Mutations in a minibinder against molybdenum cofactor cytidylyltransferase

The target is molybdenum cofactor cytidylyltransferase from Colwelliaceae.

Target sequence: MAIYQQEELAIIVLAAGQSARLGQMKQLVTINGKTLVARQLEQALSLTSAVYCVLGFQAQQVQAQIDHLPIQTIINSQWSSGMASSIAKGVAALAPNSAAVMLVLVDQWQLTSADLLAQARYWQQCPSTIIVAQDINASTDQQSIGPPVIFPRQYFAQLQQLQGHQGAKRLLKKYQNRLLKVPLAHAFIDLDTPEQLNELHKIIGNSTAL

Starting binder sequence: MKTLQELMEEALREMKESGKPPADVAHKVRVRFYSLASEAGMKTKEDYAELNRLLQEALKKVFGDEYEKIKKKNGLK

All structures and binding effects described here are computed predictions, not experimental measurements.

The first mutant, R30L, ranks lower than the starting design, which stays on as the parent, meaning the best design so far. In the binder's second helix, R30 hydrogen bonds to the backbone of target H68 and L69 and rests against target P70. Leucine's side chain cannot donate hydrogen bonds, which is the likely problem, although the mutant cannot be placed on the target with confidence.

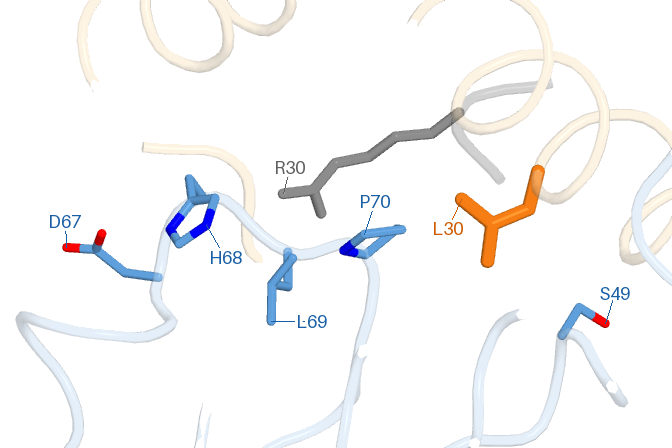
R30L laid onto the parent's pose, with the old side chain gray, the new one orange, and target S49 and D67 through P70 blue. In every panel, a dashed line is a polar contact in that particular model; the text goes by what most predictions agree on, which may be fewer bonds.

E39V is predicted to destabilize the complex and is dropped. Binder E39, further along helix 2, lies against target M1. Valine removes a charge and generally suits a helix less well than glutamate, but with no dependable pose for the mutant, the cause stays open.

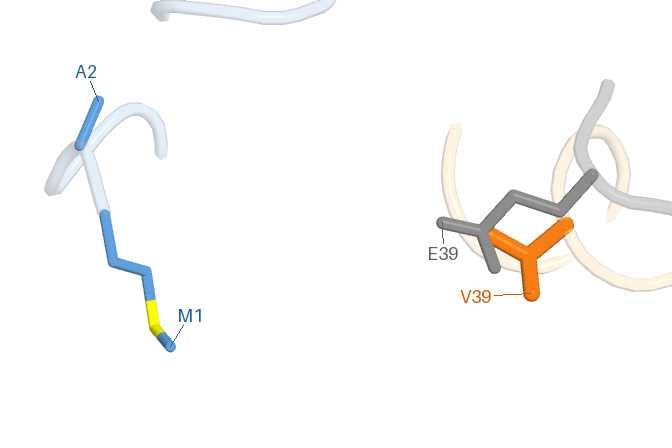
E39V beside target M1 and A2.

The double mutant E39K/M42R ranks higher and becomes the parent. Binder K39 only grazes target M1, and loop position 42 has no lasting contact as either methionine or arginine. The gains appear elsewhere: binder Y48 packs against target L69, and binder K77 forms a salt bridge with target D67. Extra positive charge may suit a site with several acidic residues, but neither mutation can be credited alone.

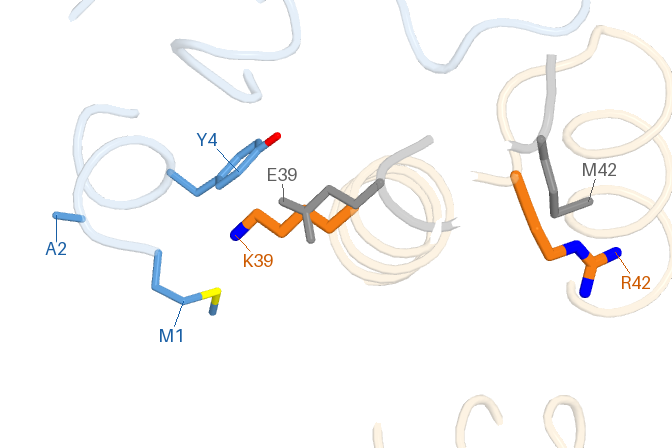
E39K/M42R with target M1, A2 and Y4.

With K45W/N52Q, the design ranks far lower, so neither mutation is kept. Both positions are in binder helix 3 and meet target H68, with K45 packing against it and N52 hydrogen bonding to its backbone. A bulky indole or a longer amide could each upset that fit. The mutant's binding mode is uncertain, and this pair does not separate the two effects.

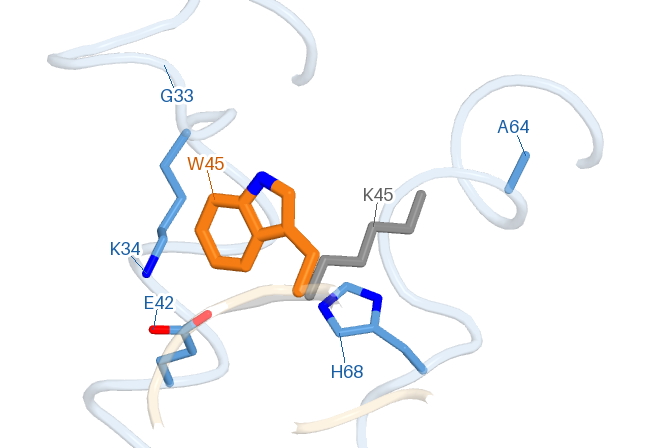
K45W from the double mutant, laid onto the parent's pose near target K34, E42, A64 and H68.

K45S is predicted to destabilize the complex severely, and lysine stays. Serine is probably too short to reach target H68 as binder K45 does, and it also gives up a positive charge. No reliable pose emerges to show which loss matters more.

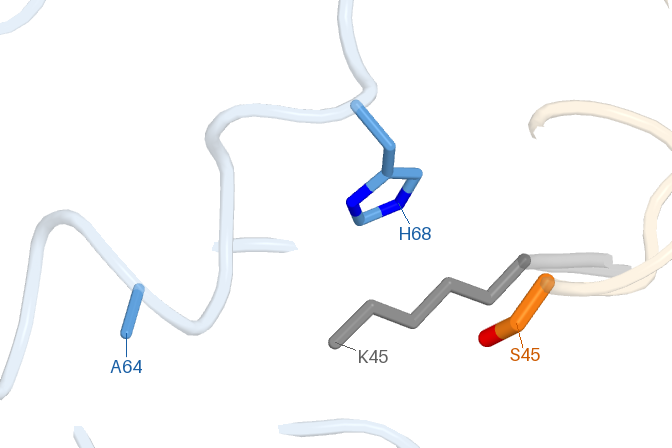
K45S laid onto the parent's pose, with target A64 and H68.

K43T leaves the ranking essentially unchanged and is not carried forward. In the binder loop between helices 2 and 3, K43 makes only glancing contact with target K34. Threonine at this position forms a backbone hydrogen bond to that lysine, and binder H27 picks up packing against target S49. Extra contacts in a model do not always add up to a better design.

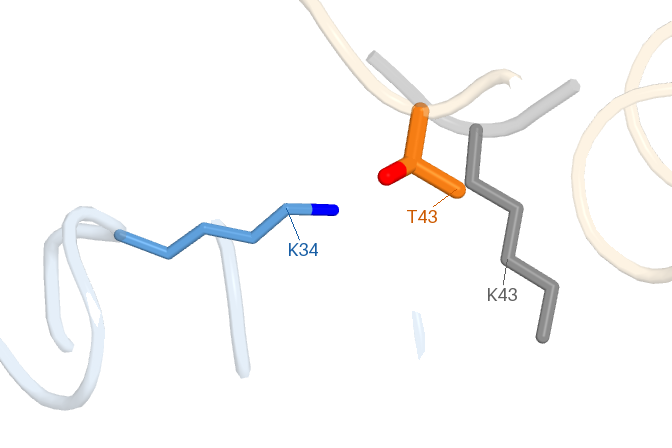
K43T next to target K34.

Y34H ranks far lower than the parent and is discarded. From helix 2, binder Y34 covers a hydrophobic patch made of target L45, L69 and P70. Histidine is smaller and more polar, so it is probably a poor partner for two leucines and a proline. That reading rests on the parent's contacts, since the mutant has no well-defined placement.

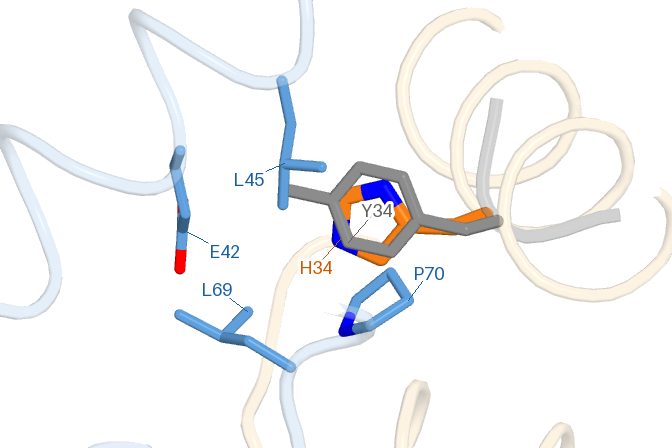
Y34H among target E42, L45, L69 and P70.

On its own, N52Q is predicted to destabilize the complex strongly, so the parent keeps asparagine. Glutamine offers the same amide that binder N52 presents to the backbone of target H68, but one methylene further out. The mutant cannot be positioned reliably, yet the result suggests that this hydrogen bond depends on reach. It also shows that N52Q could account for the drop with K45W/N52Q, leaving the effect of tryptophan unknown.

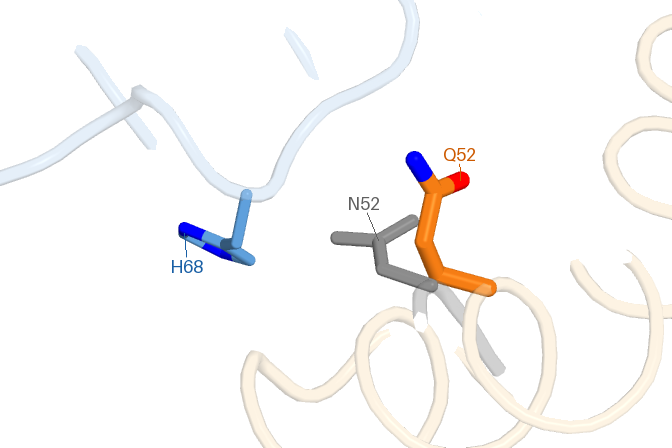
N52Q alongside target H68.

S35R is predicted to stabilize the complex strongly, and this mutant is the new parent. Binder S35, in helix 2, touches target I3 in the starting design but has no consistent partner by this stage. Arginine forms a salt bridge with target E7 and hydrogen bonds to the backbone of target L45 and T48. Its length and its several donors probably let it engage a group of acceptors that serine cannot reach.

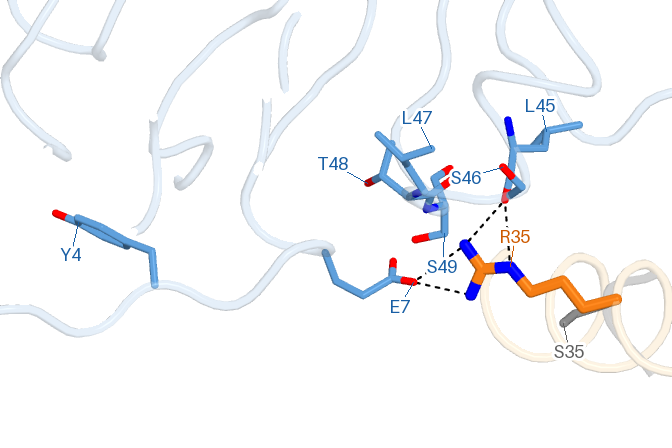
S35R with target Y4, E7 and L45 through S49.

The H27N mutant ranks far lower and is set aside. Binder H27, in helix 2, hydrogen bonds to the backbone of target S49 and leans on target P70. Asparagine preserves the hydrogen bond but loses the proline contact. This points to the packing of the histidine ring as an important part of what the position contributes.

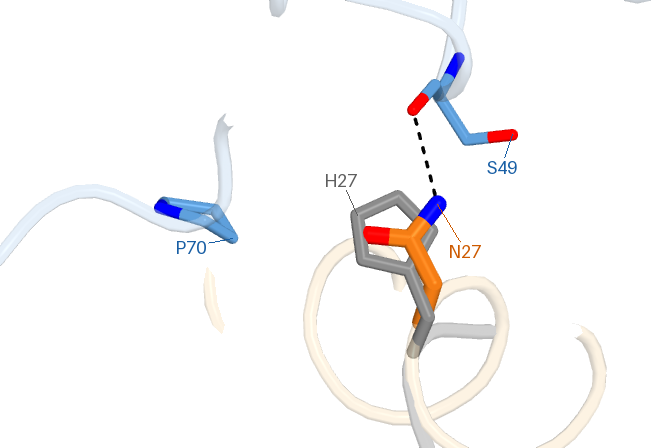
H27N near target S49 and P70.

Y34F ranks higher and is carried forward. Binder F34 covers the same target residues as tyrosine, L45, L69 and P70, while binder Y48 gains packing against target E42. The only chemical difference is the hydroxyl, which may be costly to bury on a hydrophobic patch without a partner. Together with Y34H, this suggests a preference for a nonpolar ring.

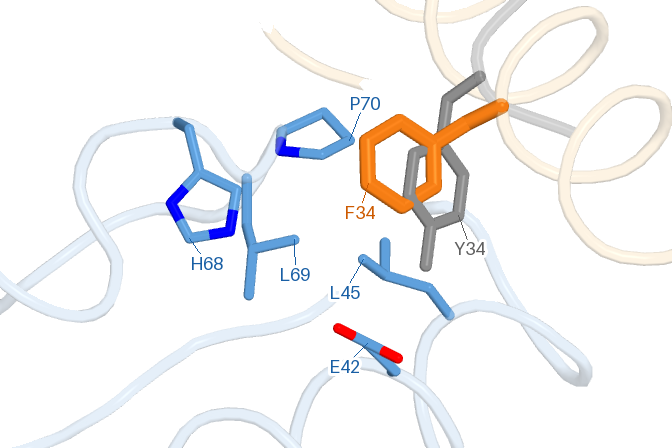
Y34F with target E42, L45, H68, L69 and P70.

R35F is predicted to destabilize the complex by a wide margin, and arginine is retained. A phenyl ring can supply neither the salt bridge from binder R35 to target E7 nor its hydrogen bonds to the backbone of target L45 and T48. The model finds no convincing pose, but bulk alone appears to be no substitute for those polar contacts.

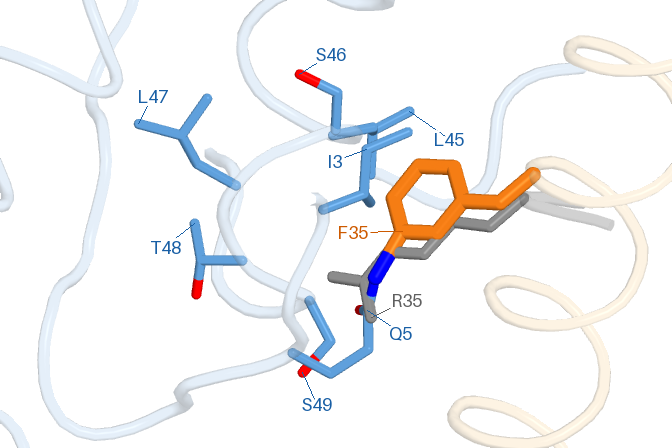
R35F near target I3, Q5 and L45 through S49.

K43D is predicted to stabilize the complex and joins the parent. By now, binder K43 already has a backbone hydrogen bond to target K34. Aspartate keeps it and adds both packing and a salt bridge with that lysine. It also sits close to the negative charge of target E42, a cost the new pairing apparently outweighs. Since uncharged threonine makes no clear difference in an earlier parent, the benefit probably comes from adding the acid more than from removing the lysine.

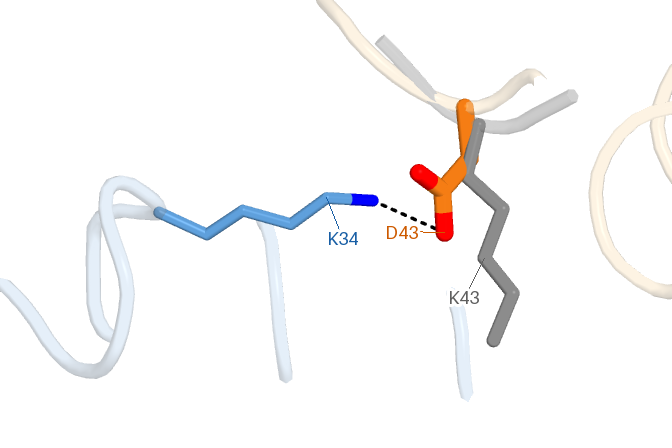
K43D beside target K34.

N52K ranks lower, leaving the parent as it is. The hydrogen bond from binder position 52 moves from the backbone of target H68 to that of target D67. Binder F34 gains packing on target E42 and L45, and binder D43 is no longer close to target E42, but these changes do not compensate. As with glutamine, a longer side chain seems less suited to this spot than asparagine.

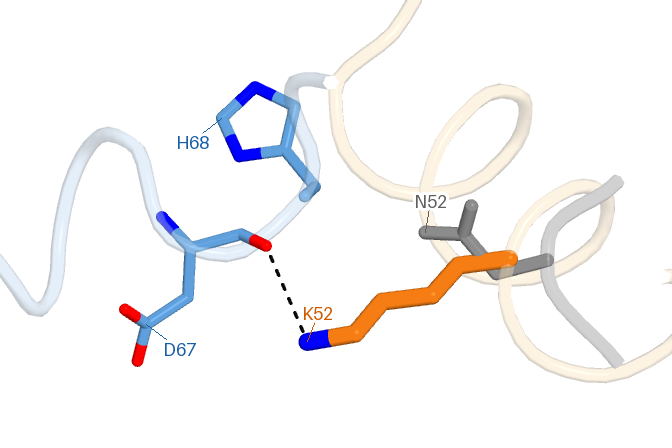
N52K with target D67 and H68.

For R35K the ranking is far lower, and the mutation is rejected. In the current parent, binder R35 pairs with target E7 and hydrogen bonds to the backbone of target L45. Lysine makes neither contact and settles against target S46 instead. Because the charge is conserved, the position likely depends on the reach and hydrogen-bonding geometry of the guanidinium group.

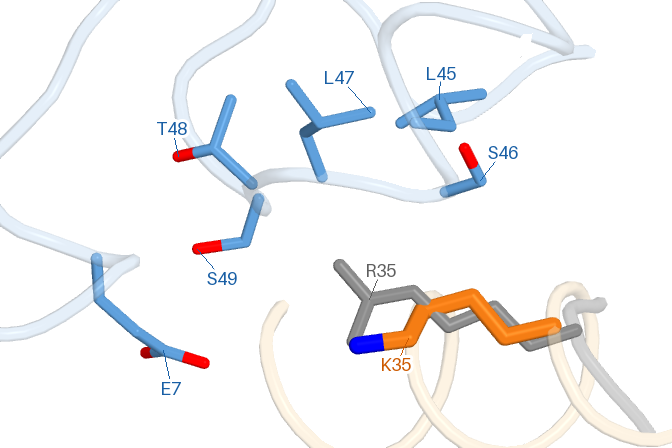
R35K with target E7 and L45 through S49.

R30M is predicted to destabilize the complex greatly and is not kept. Binder R30 hydrogen bonds to the backbone of target H68 and packs against target P70, whereas methionine only brushes the proline. Elsewhere, binder K28 and D43 lose hydrogen bonds to target S49 and K34, respectively, and binder Y48 stops packing on target E42. New packing by binder H27, F34 and Y48 does not make up the difference. Given the R30L result, arginine's bond to the backbone plausibly helps hold the wider interface in register.

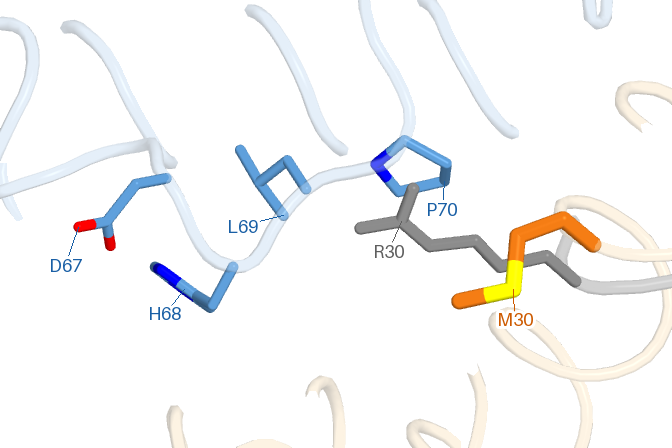
R30M alongside target D67, H68, L69 and P70.

F34Y ranks lower, so phenylalanine remains. In this parent, binder F34 contacts target L69 and P70. Tyrosine adds target L45, and binder R30 gains a hydrogen bond to the backbone of target L69. Binder D43 also loses its proximity to target E42. Against that, binder K28 loses its hydrogen bond to target S49, and binder Y48 its packing on target E42. The contact changes are mixed, but swaps in both directions favor the ring without the hydroxyl.

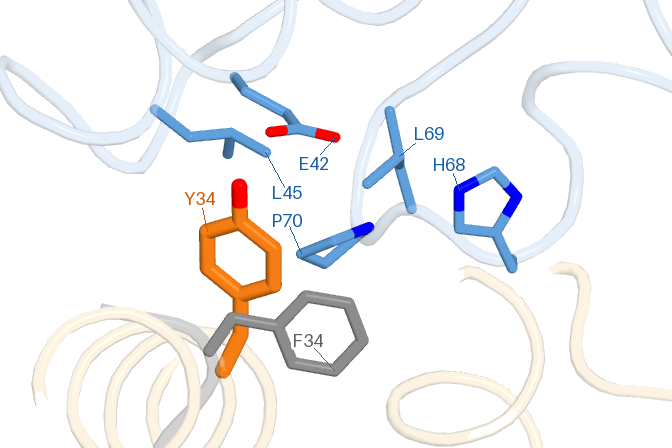
F34Y among target E42, L45, H68, L69 and P70.

The best design overall carries Y34F/S35R/E39K/M42R/K43D. It ranks far higher than the starting binder, and its interface is predicted with confidence.

Final binder sequence: MKTLQELMEEALREMKESGKPPADVAHKVRVRFFRLASKAGRDTKEDYAELNRLLQEALKKVFGDEYEKIKKKNGLK

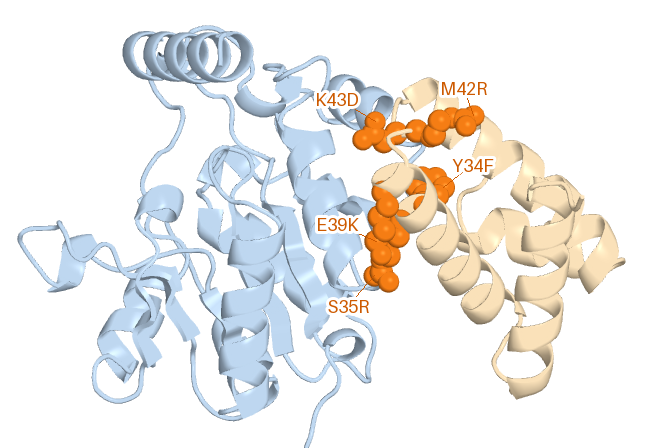
The whole final complex, with the target pale blue, the binder pale orange, and side chains that differ from the start as orange spheres.

Against this target, the predictions favor a binder that covers the hydrophobic patch at target L69 and P70 and surrounds it with hydrogen bonds to exposed backbone. On binder helix 2, that means phenylalanine at 34, supported by V31, and histidine at 27 to reach both the backbone of target S49 and the ring of target P70. Arginine is preferred at 30, for the backbone of target H68, and at 35, for target E7 and the backbone of target L45. Binder K28 also engages target E7 and S49.

In the binder loop, the predictions favor aspartate at 43, facing target K34, while binder K39 and R42 are supported only as a pair. On helix 3, they favor lysine at 45 and the short amide of asparagine at 52, both meeting target H68. Binder Y48 spans target E42, H68 and L69, though, like K28 and V31, it is never varied.

The substitutions to avoid are hydrophobic replacements for either interface arginine, lysine or serine at 35, a more polar ring at 34, asparagine at 27, valine at 39, serine at 45 and longer side chains at 52. At positions 35 and 52 especially, keeping the same charge or functional group is not enough to preserve predicted binding, and the length and shape of the side chain appear to matter too.